# Substitutions in a helical minibinder against an alphaproteobacterial permease

The surface covered by the binder was a long, mostly helical face of a permease from Alphaproteobacteria, possibly just one domain of that protein. It was rich in leucine and other nonpolar residues, with serines and charged side chains among them. The starting minibinder, 91 residues long, laid its second and third helices along this face.

Target sequence: MTSHTPETLIDISTDLLRSLHDSLRRARKASETYLAQFEADLEINPDTAALKPQIAKLDGLIRDIQKVEKTLVDHEKTSGATGMVAFDLCAARDEIERRLAGLRAAIHDADAAGGDG

Starting binder: SEEAEEEAEEIRRRWRRMKRRLRRKIRKALGTLLGRILAKIAELFIKAFDKILEKLFDLAPGSPAGLALLMEVFDLAEEVYERLQEALDEA

Backbone model:
Amino acid sequence: MTSHTPETLIDISTDLLRSLHDSLRRARKASETYLAQFEADLEINPDTAALKPQIAKLDGLIRDIQKVEKTLVDHEKTSGATGMVAFDLCAARDEIERRLAGLRAAIHDADAAGGDG
Amino acid sequence: SEEAEEEAEEIRRRWRRMKRRLRRKIRKALGTLLGRILAKIAELFIKAFDKILEKLFDLAPGSPAGLALLMEVFDLAEEVYERLQEALDEA
Repeated sequence: MTSHTPETLIDISTDLLRSLHDSLRRARKASETYLAQFEADLEINPDTAALKPQIAKLDGLIRDIQKVEKTLVDHEKTSGATGMVAFDLCAARDEIERRLAGLRAAIHDADAAGGDG
Repeated sequence: SEEAEEEAEEIRRRWRRMKRRLRRKIRKALGTLLGRILAKIAELFIKAFDKILEKLFDLAPGSPAGLALLMEVFDLAEEVYERLQEALDEA
């Protein structure tokens, strides 16, 4: 029987998020290296204009990876696995608040309509 | 080249199989809180690398450098996939 304490579960999830982030950073760095190679080739031989569309695609890819890295940094800052659990709790809290807001409005309408005023 | 296109296509098929296998494990894991947390991480992995690899599949037929980049990034995806599979199996 595998025993998982809350600490162990948080550690496993945090390590996986860091591993994913590290792999994306390494993918971005590899893409930046190939972009530099294409840019150097274009500078040496401007007749290789076919490289310009590939450079643009690599720029877009690097930006897309950066966006995902930023998302992962935000998750890590909000305590990773705890943040994902908190998201589920926030959805439950929002539902409760909506129901309380509806009840408050119904009480207000009942007070106005019943006006002993 | 034809060889580069075949290699990229084989990587695309492997990525599809990896996504399918991982989604099966995600569905099996949803019964516990840990499993739901790991499933969200696994879905983030799939979404992120699907975007990245789709763009690289477009680049790979155009040059040997594009294929080399695809292969390098796919190796990184495989590393994360194996760790996610192990964690989901333990949940």

All structures and changes in binding described here were predicted by computation, and none was measured. Each step was built on the current lead, the best design up to that point, and compared with it. Substitutions always refer to the binder.

## Step 1: Phe49Leu + Ala65Ile + Ala87Leu

Binder Phe49 rested against target Leu20 and Leu24, Ala65 met target Phe38, and Ala87 grazed target Leu16. In terms of predicted binding, this trio was a large step backward, and it was discarded.

The variant could not be placed reliably on the target. Lost aromatic bulk at 49 or crowding at either alanine site could have been responsible.

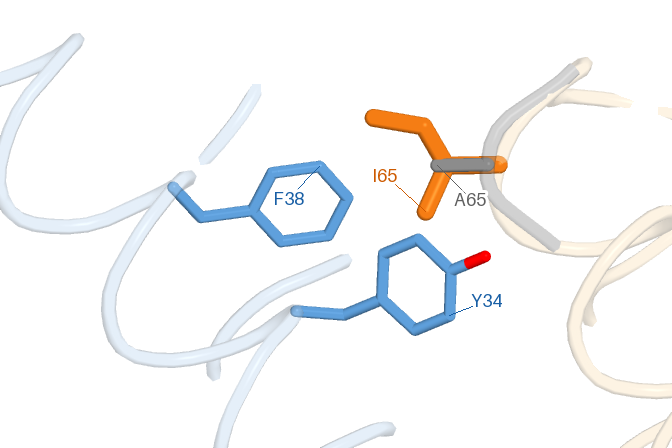
Ala65Ile is shown with target Tyr34 and Phe38, with the old side chain gray, the new one orange and target residues blue. Only one of the repeated predictions is pictured each time, with dashes for its possible hydrogen bonds; only those that persist from model to model count as bonds in the text.

## Step 2: Leu33Pro + Leu34Ala

In the binder's second helix, Leu33 had no lasting target contact, while Leu34 touched target Leu9. I'd call the pair a winner for predicted binding, and it became the current lead.

Pro33 made no steady contact either, Ala34 still reached Leu9, and binder Arg83 now leaned on target Ser19. Proline near the start of a helix and a smaller neighbor may have helped the binder settle, though their effects were not separated.

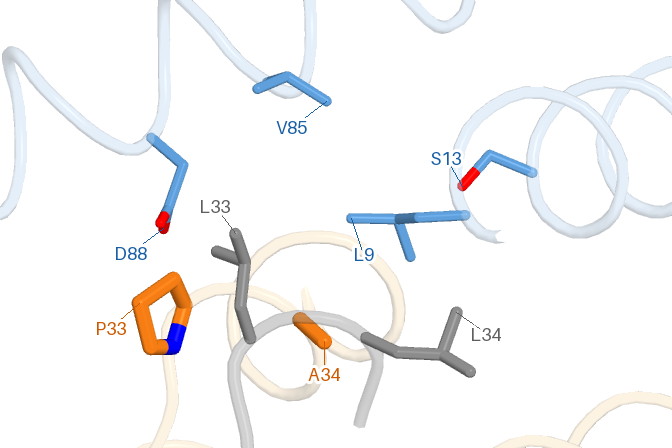
Leu34Ala and Leu33Pro are shown with target Leu9, Ser13, Val85 and Asp88.

## Step 3: Phe49Trp

Next I looked at Phe49Trp, which replaced the ring lying against target Leu20 and Leu24. The prediction was enhanced binding, and the substitution was carried forward.

Trp49 pressed against target Ser23 and Leu24 and formed a hydrogen bond to Ser23. Tryptophan offers both a broad nonpolar face and a donor NH, which plausibly suited a serine set among leucines.

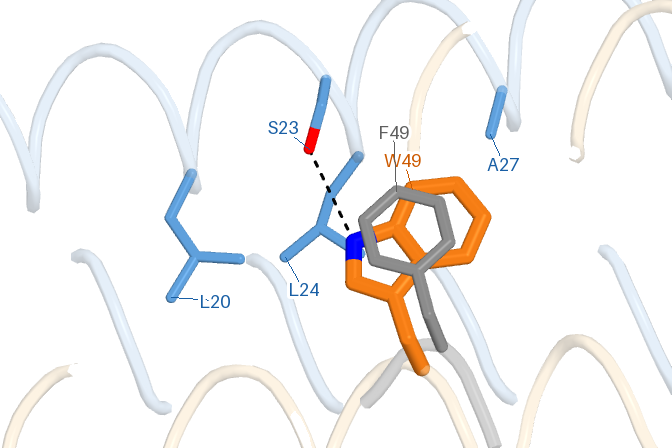
Phe49Trp is shown with target Leu20, Ser23, Leu24 and Ala27.

## Step 4: Gly31Trp + Arg83Lys

Binder Gly31, in the first helix, had no regular target partner. Arg83, in the third, lay against target Ser19 and hydrogen-bonded to it. Against the current lead, the pair was computed to bind worse and was dropped.

Lys83 kept the hydrogen bond but lost the packing, and Trp31 found no partner. Arginine's flat guanidinium group may cover Ser19 better, although replacing the flexible glycine could also have cost something.

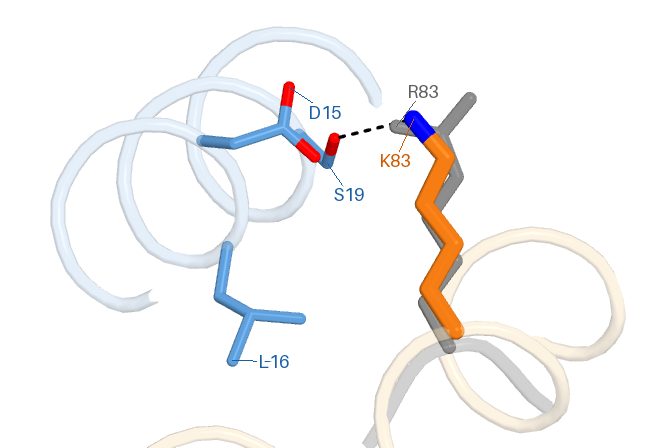
Arg83Lys is shown with target Asp15, Leu16 and Ser19.

## Step 5: Leu38Ile

Binder Leu38 sat against target Leu9. In predicted binding, Leu38Ile was neither a gain nor a loss, so leucine stayed.

Ile38 kept Leu9 and also reached target Leu16. This nonpolar patch apparently accepted either isomer, and the added contact brought no clear benefit.

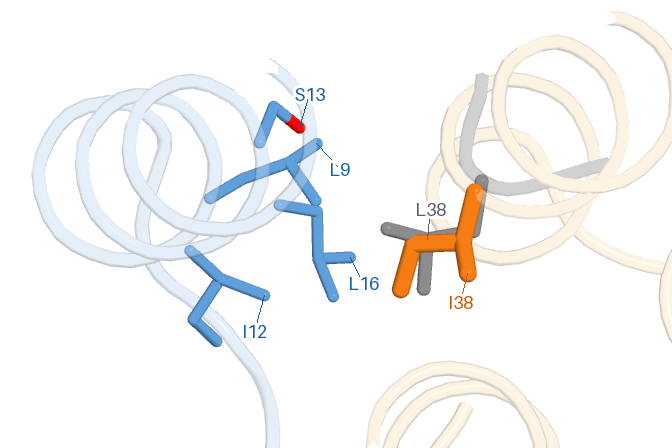
Leu38Ile is shown with target Leu9, Ile12, Ser13 and Leu16.

## Step 6: Arg36Asp + Ile52Met + Gly62Thr

Binder Arg36 brushed target Asp88, Ile52 nestled against target Leu61 and Ile65, and the backbone of Gly62 hydrogen-bonded to target Gln54. I'd call this set a heavy loser for predicted binding, and it was not kept.

Asp36 lost touch with the target, Met52 added target Leu24, and Thr62 hydrogen-bonded to Gln54. Binder Trp49 gained Leu20 but lost its bond to Ser23, while binder Leu38 and Val80 left target Leu9 and Leu20, respectively. Methionine may have displaced the tryptophan, or Asp36 may have been repelled by Asp88.

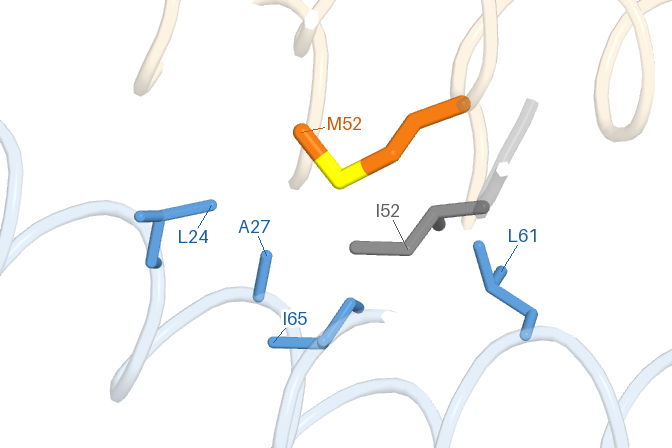
Ile52Met is shown with target Leu24, Ala27, Leu61 and Ile65.

## Step 7: Ala91Gln

Ala91Gln altered the binder's last residue, which only skimmed target His4. The predicted call was reduced binding, so alanine remained.

Gln91 skimmed His4 in much the same way, and the contacts did not explain the loss.

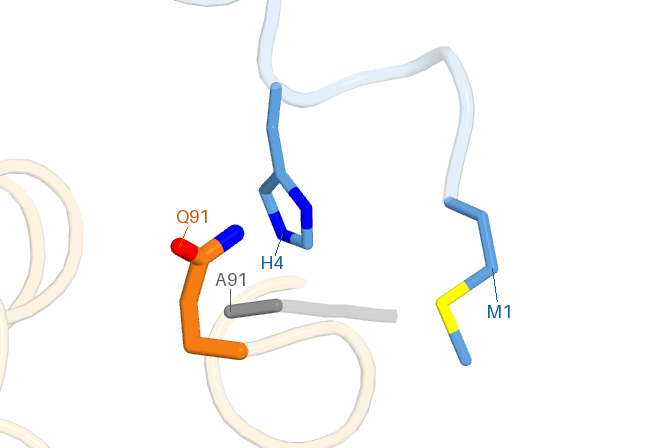
Ala91Gln is shown with target Met1 and His4.

## Step 8: Ile41Gly + Leu76Phe

Binder Ile41 was tucked among target Ser13, Leu16, Leu17 and Met84, and Leu76 lay over target Arg26 and Ala27. Relative to the current lead, predicted binding came out worse, and both were set aside.

Phe76 kept its partners and added Ser23, but Gly41 held nothing. Nearby, binder Ile37 lost target Val85 and Leu38 lost Leu9. Glycine probably left a cavity and loosened the helix, though it was never tested alone.

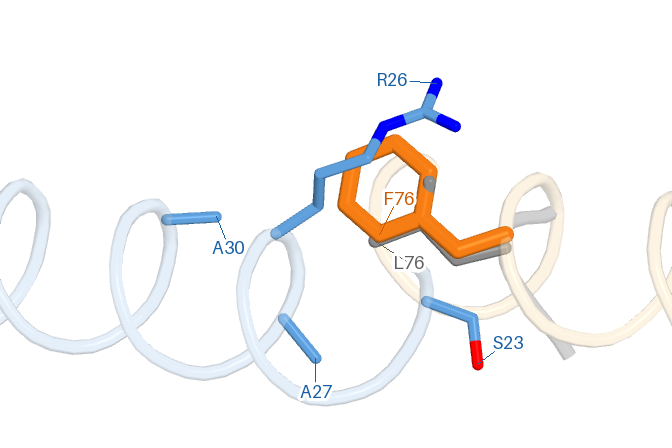
Leu76Phe is shown with target Ser23, Arg26, Ala27 and Ala30.

## Step 9: Leu38Asp + Leu69Ser

Binder Leu38 touched target Leu9, and Leu69 spanned target Ala30, Ser31 and Tyr34. For predicted binding, the pair fell far behind the current lead and was rejected.

No dependable model of the complex emerged. Each substitution put a short polar side chain into a largely nonpolar contact, where shedding water is costly, so either could have done the damage.

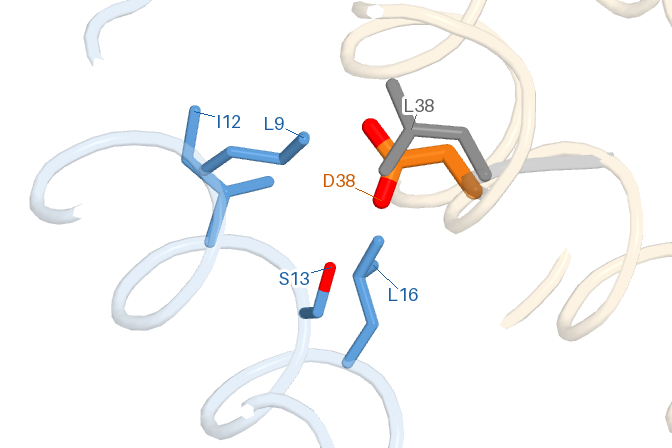
Leu38Asp is shown with target Leu9, Ile12, Ser13 and Leu16, with the variant laid onto the earlier design's pose.

## Step 10: Pro33Ser

Binder Pro33 made only glancing contact with target Asp88. I'd call Pro33Ser neutral for predicted binding, and proline was retained.

Ser33 was just as marginal a partner for Asp88. The proline ring therefore seemed dispensable, perhaps because serine also fits well at the start of a helix.

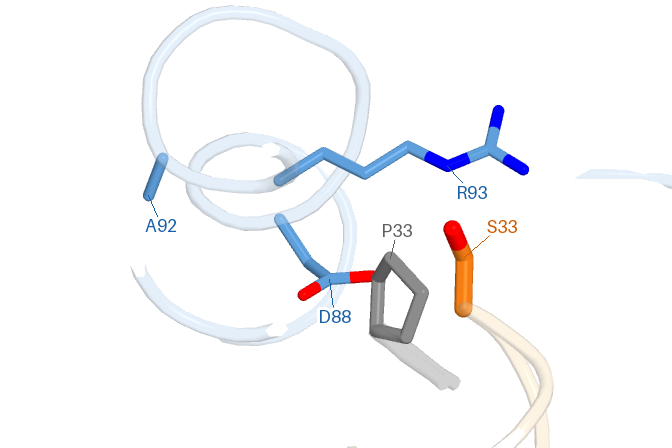
Pro33Ser is shown with target Asp88, Ala92 and Arg93.

## Step 11: Leu44Asn + Ser63Asp

Binder Leu44 lightly touched target Leu17, Leu20 and Met84, while Ser63, in a loop, grazed target Phe38 and Gln54. The prediction here was reduced binding, and neither substitution was adopted.

Asp63 hydrogen-bonded to Gln54, as the backbone of binder Ala65 did to target Tyr34. However, Asn44 had no steady partner, binder Ile37 lost Leu9 and Val85, and binder Phe45 lost Leu20. The new polar bonds seemingly could not make up for the lost nonpolar packing.

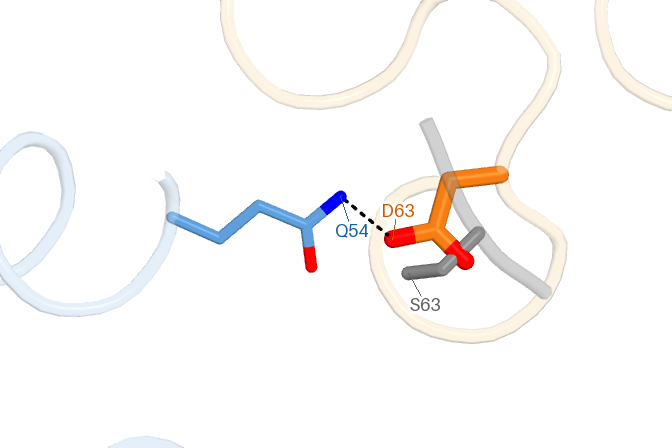
Ser63Asp is shown with target Gln54, with the old binder laid onto the new pose.

## Step 12: Arg83Ser

Binder Arg83 both rested on target Ser19 and hydrogen-bonded to it. Compared with the current lead, Arg83Ser was modelled as binding worse, so arginine stayed.

Ser83 merely brushed target Leu16, and a new contact between binder Leu44 and target His75 did not compensate. Serine was probably too short to reach Ser19. Together with the lysine variant, this suggested that arginine's length and broad tip both mattered.

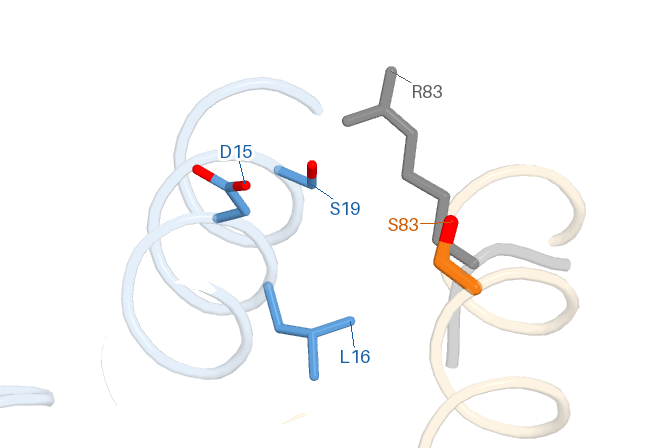
Arg83Ser is shown with target Asp15, Leu16 and Ser19.

## Step 13: Leu38Ile + Leu59Glu

Binder Leu38 contacted target Leu9, and Leu59 lay against target Gln54 and Leu58. In terms of expected binding, the pair was a step backward and was dropped.

Ile38 shifted to target Leu16 and Glu59 to target Lys57. Binder Ala87 gained Leu16, but Ile52 lost Leu61 and Arg83 no longer leaned on Ser19. Since Leu38Ile alone had been neutral, Leu59Glu was the likelier cause, presumably by uncovering Leu58.

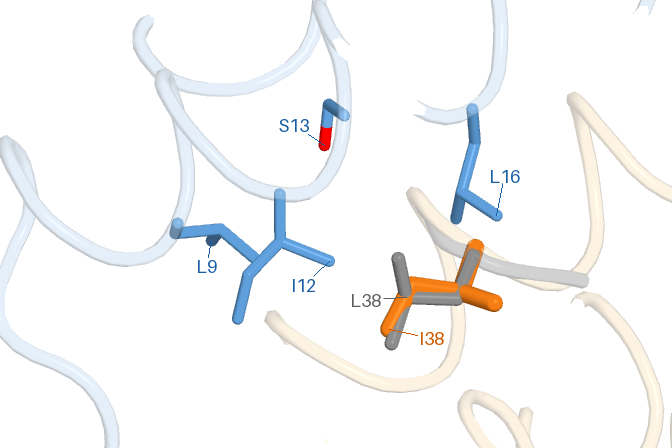
Leu38Ile is shown with target Leu9, Ile12, Ser13 and Leu16.

## Step 14: Pro33Glu + Ala34Val

Binder Pro33 sat at the fringe of target Asp88, and Ala34 touched target Leu9. I'd call these a losing combination for predicted binding, and they went no further.

Val34 kept Leu9, while Glu33 had no steady contact. An acid near Asp88, or valine's poorer fit in a helix, may have hurt, but the contacts did not settle which.

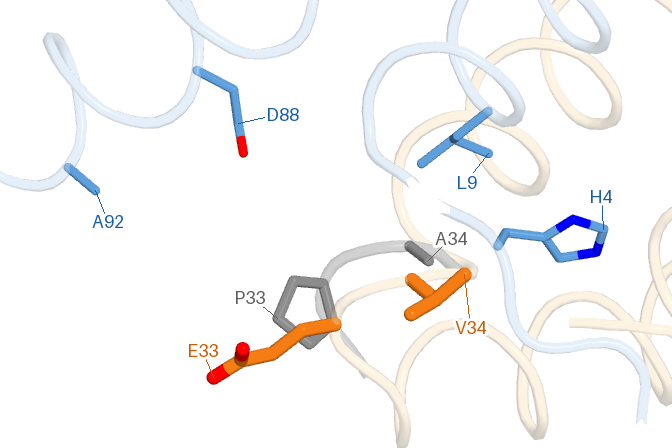
Ala34Val and Pro33Glu are shown with target His4, Leu9, Asp88 and Ala92.

## Step 15: Trp49Tyr

I then looked at Trp49Tyr, at the binder position that covered target Ser23 and Leu24 and hydrogen-bonded to Ser23. Predicted binding was essentially unchanged, and tryptophan was kept.

Tyr49 lay against Leu20 and Leu24 and hydrogen-bonded to both the side chain and backbone of Ser23. The backbone of binder Leu76 also bonded to that serine. An aromatic ring with a donor, which phenylalanine lacks, appeared to be the useful shared feature.

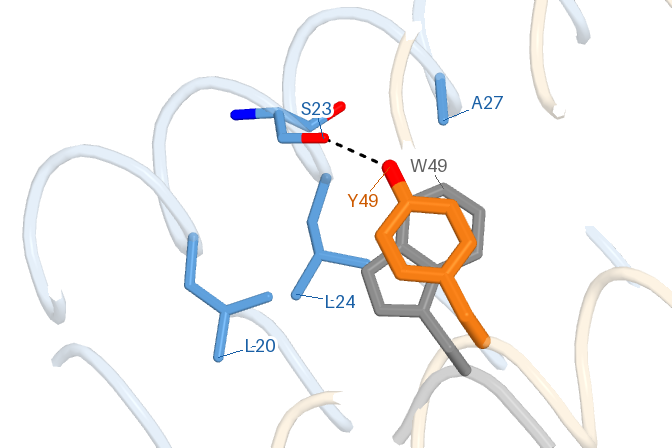
Trp49Tyr is shown with target Leu20, Ser23, Leu24 and Ala27.

## Step 16: Gly31Tyr + Thr32Glu + Trp49Ile

Binder Gly31 and the loop residue Thr32 had no stable target contacts, whereas Trp49 engaged target Ser23 and Leu24. Against the current lead, the computed result was far worse, and the set was discarded.

Tyr31 and Glu32 found no partners, and Ile49 only grazed Leu20 and Leu24. Binder Ala34 lost Leu9 and Arg83 lost its packing against Ser19, despite new contacts from binder Leu44, Ala48 and Glu90 to target Leu72, Val68 and His4, respectively. Losing the ring and donor at 49 was a plausible cause, although position 31 had also changed in another unfavorable variant.

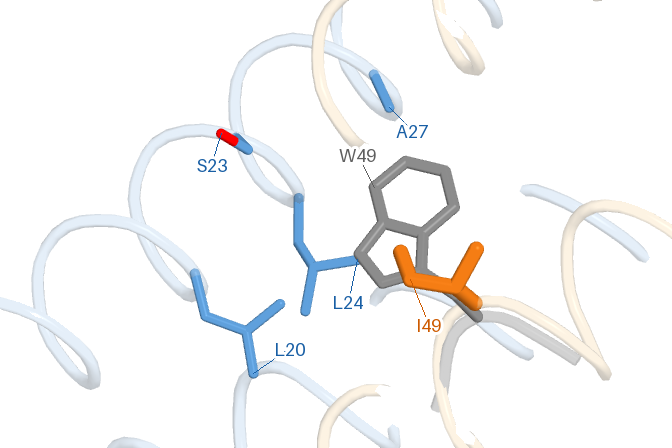
Trp49Ile is shown with target Leu20, Ser23, Leu24 and Ala27.

## Step 17: Ala4Leu + Gly62Gln + Ala68Gln

Binder Ala4 lay away from the interface, Gly62 hydrogen-bonded through its backbone to target Gln54, and Ala68 touched target Tyr34. In predicted binding, the trio improved on the current lead and replaced it.

Leu4 stayed clear of the target, Gln62 rested against Gln54, and Gln68 kept Tyr34. Binder Glu72 now lay against Tyr34 and hydrogen-bonded to it. Long polar side chains may suit these partly exposed edges, but no single substitution could be credited.

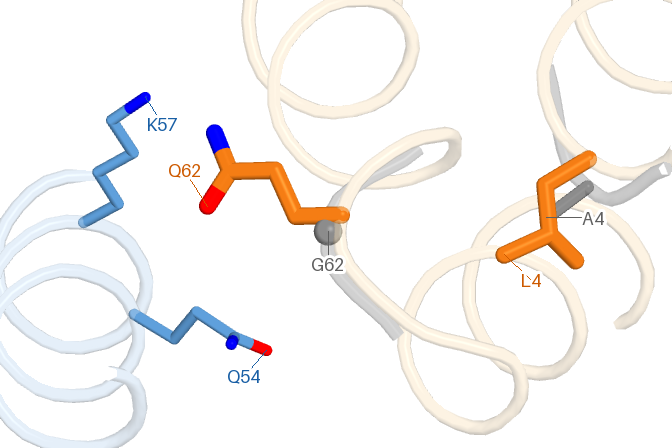
Gly62Gln and Ala4Leu are shown with target Gln54 and Lys57.

## Step 18: Glu78Gly + Glu90Asn

In the binder's third helix, Glu78 had no steady target partner and Glu90 brushed target His4. I'd call the pair neutral for predicted binding, and it was not taken up.

Gly78 made no contact and Asn90 still brushed His4, consistent with both positions being peripheral.

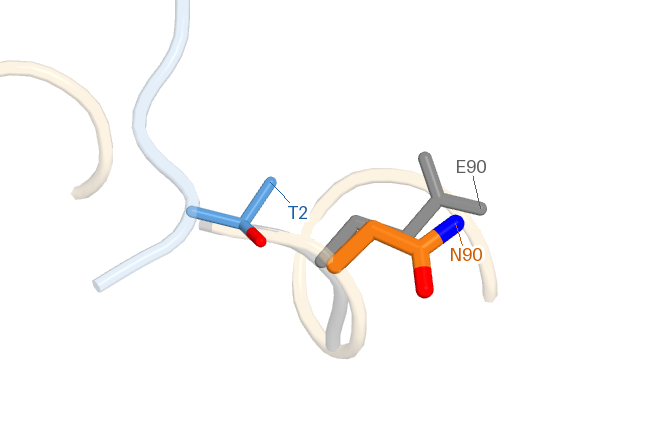
Glu90Asn is shown with target Thr2.

## The best design and what the target wants

The best design came from step 17 and carried Ala4Leu + Leu33Pro + Leu34Ala + Phe49Trp + Gly62Gln + Ala68Gln. It was predicted to bind far better than the starting design, with a confidently modelled interface.

Final binder: SEELEEEAEEIRRRWRRMKRRLRRKIRKALGTPAGRILAKIAELFIKAWDKILEKLFDLAPQSPAGLQLLMEVFDLAEEVYERLQEALDEA

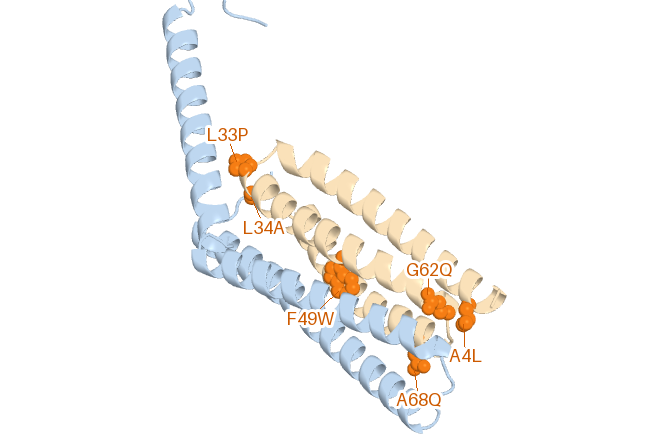
The whole final complex is shown with the target pale blue, the binder pale orange and the side chains that differ from the start as orange spheres.

The predictions favored a continuous nonpolar strip on the binder. Positions 34, 37 and 38 covered target Leu9, Ile41 filled the space by Leu16 and Leu17, and Phe45 and Val80 met Leu20. Farther along, Ile52 and Leu56 covered target Leu61, Leu59 met Leu58, and Leu69 lay against Ala30 and Tyr34.

The clearest preferences, each seen in single substitutions, were for an aromatic hydrogen-bond donor at binder position 49, tryptophan or tyrosine, facing target Ser23, and for arginine at 83 facing Ser19. At the edges, the best design placed Gln62 by target Gln54, and Gln68 and Glu72 by target Tyr34. It also had salt bridges from binder Lys40, Lys55, Asp58 and Glu79 to target Asp88, Asp64, Lys57 and Arg26, respectively, though those positions were never varied.

The predictions argued against shortening Arg83 or putting glutamine at 91. With less certainty, because the substitutions came in groups, they also disfavored aliphatic residues at 49, glycine at 41, acids at 33 or 36 near target Asp88, and polar or charged replacements for the leucines at 38, 44, 59 and 69.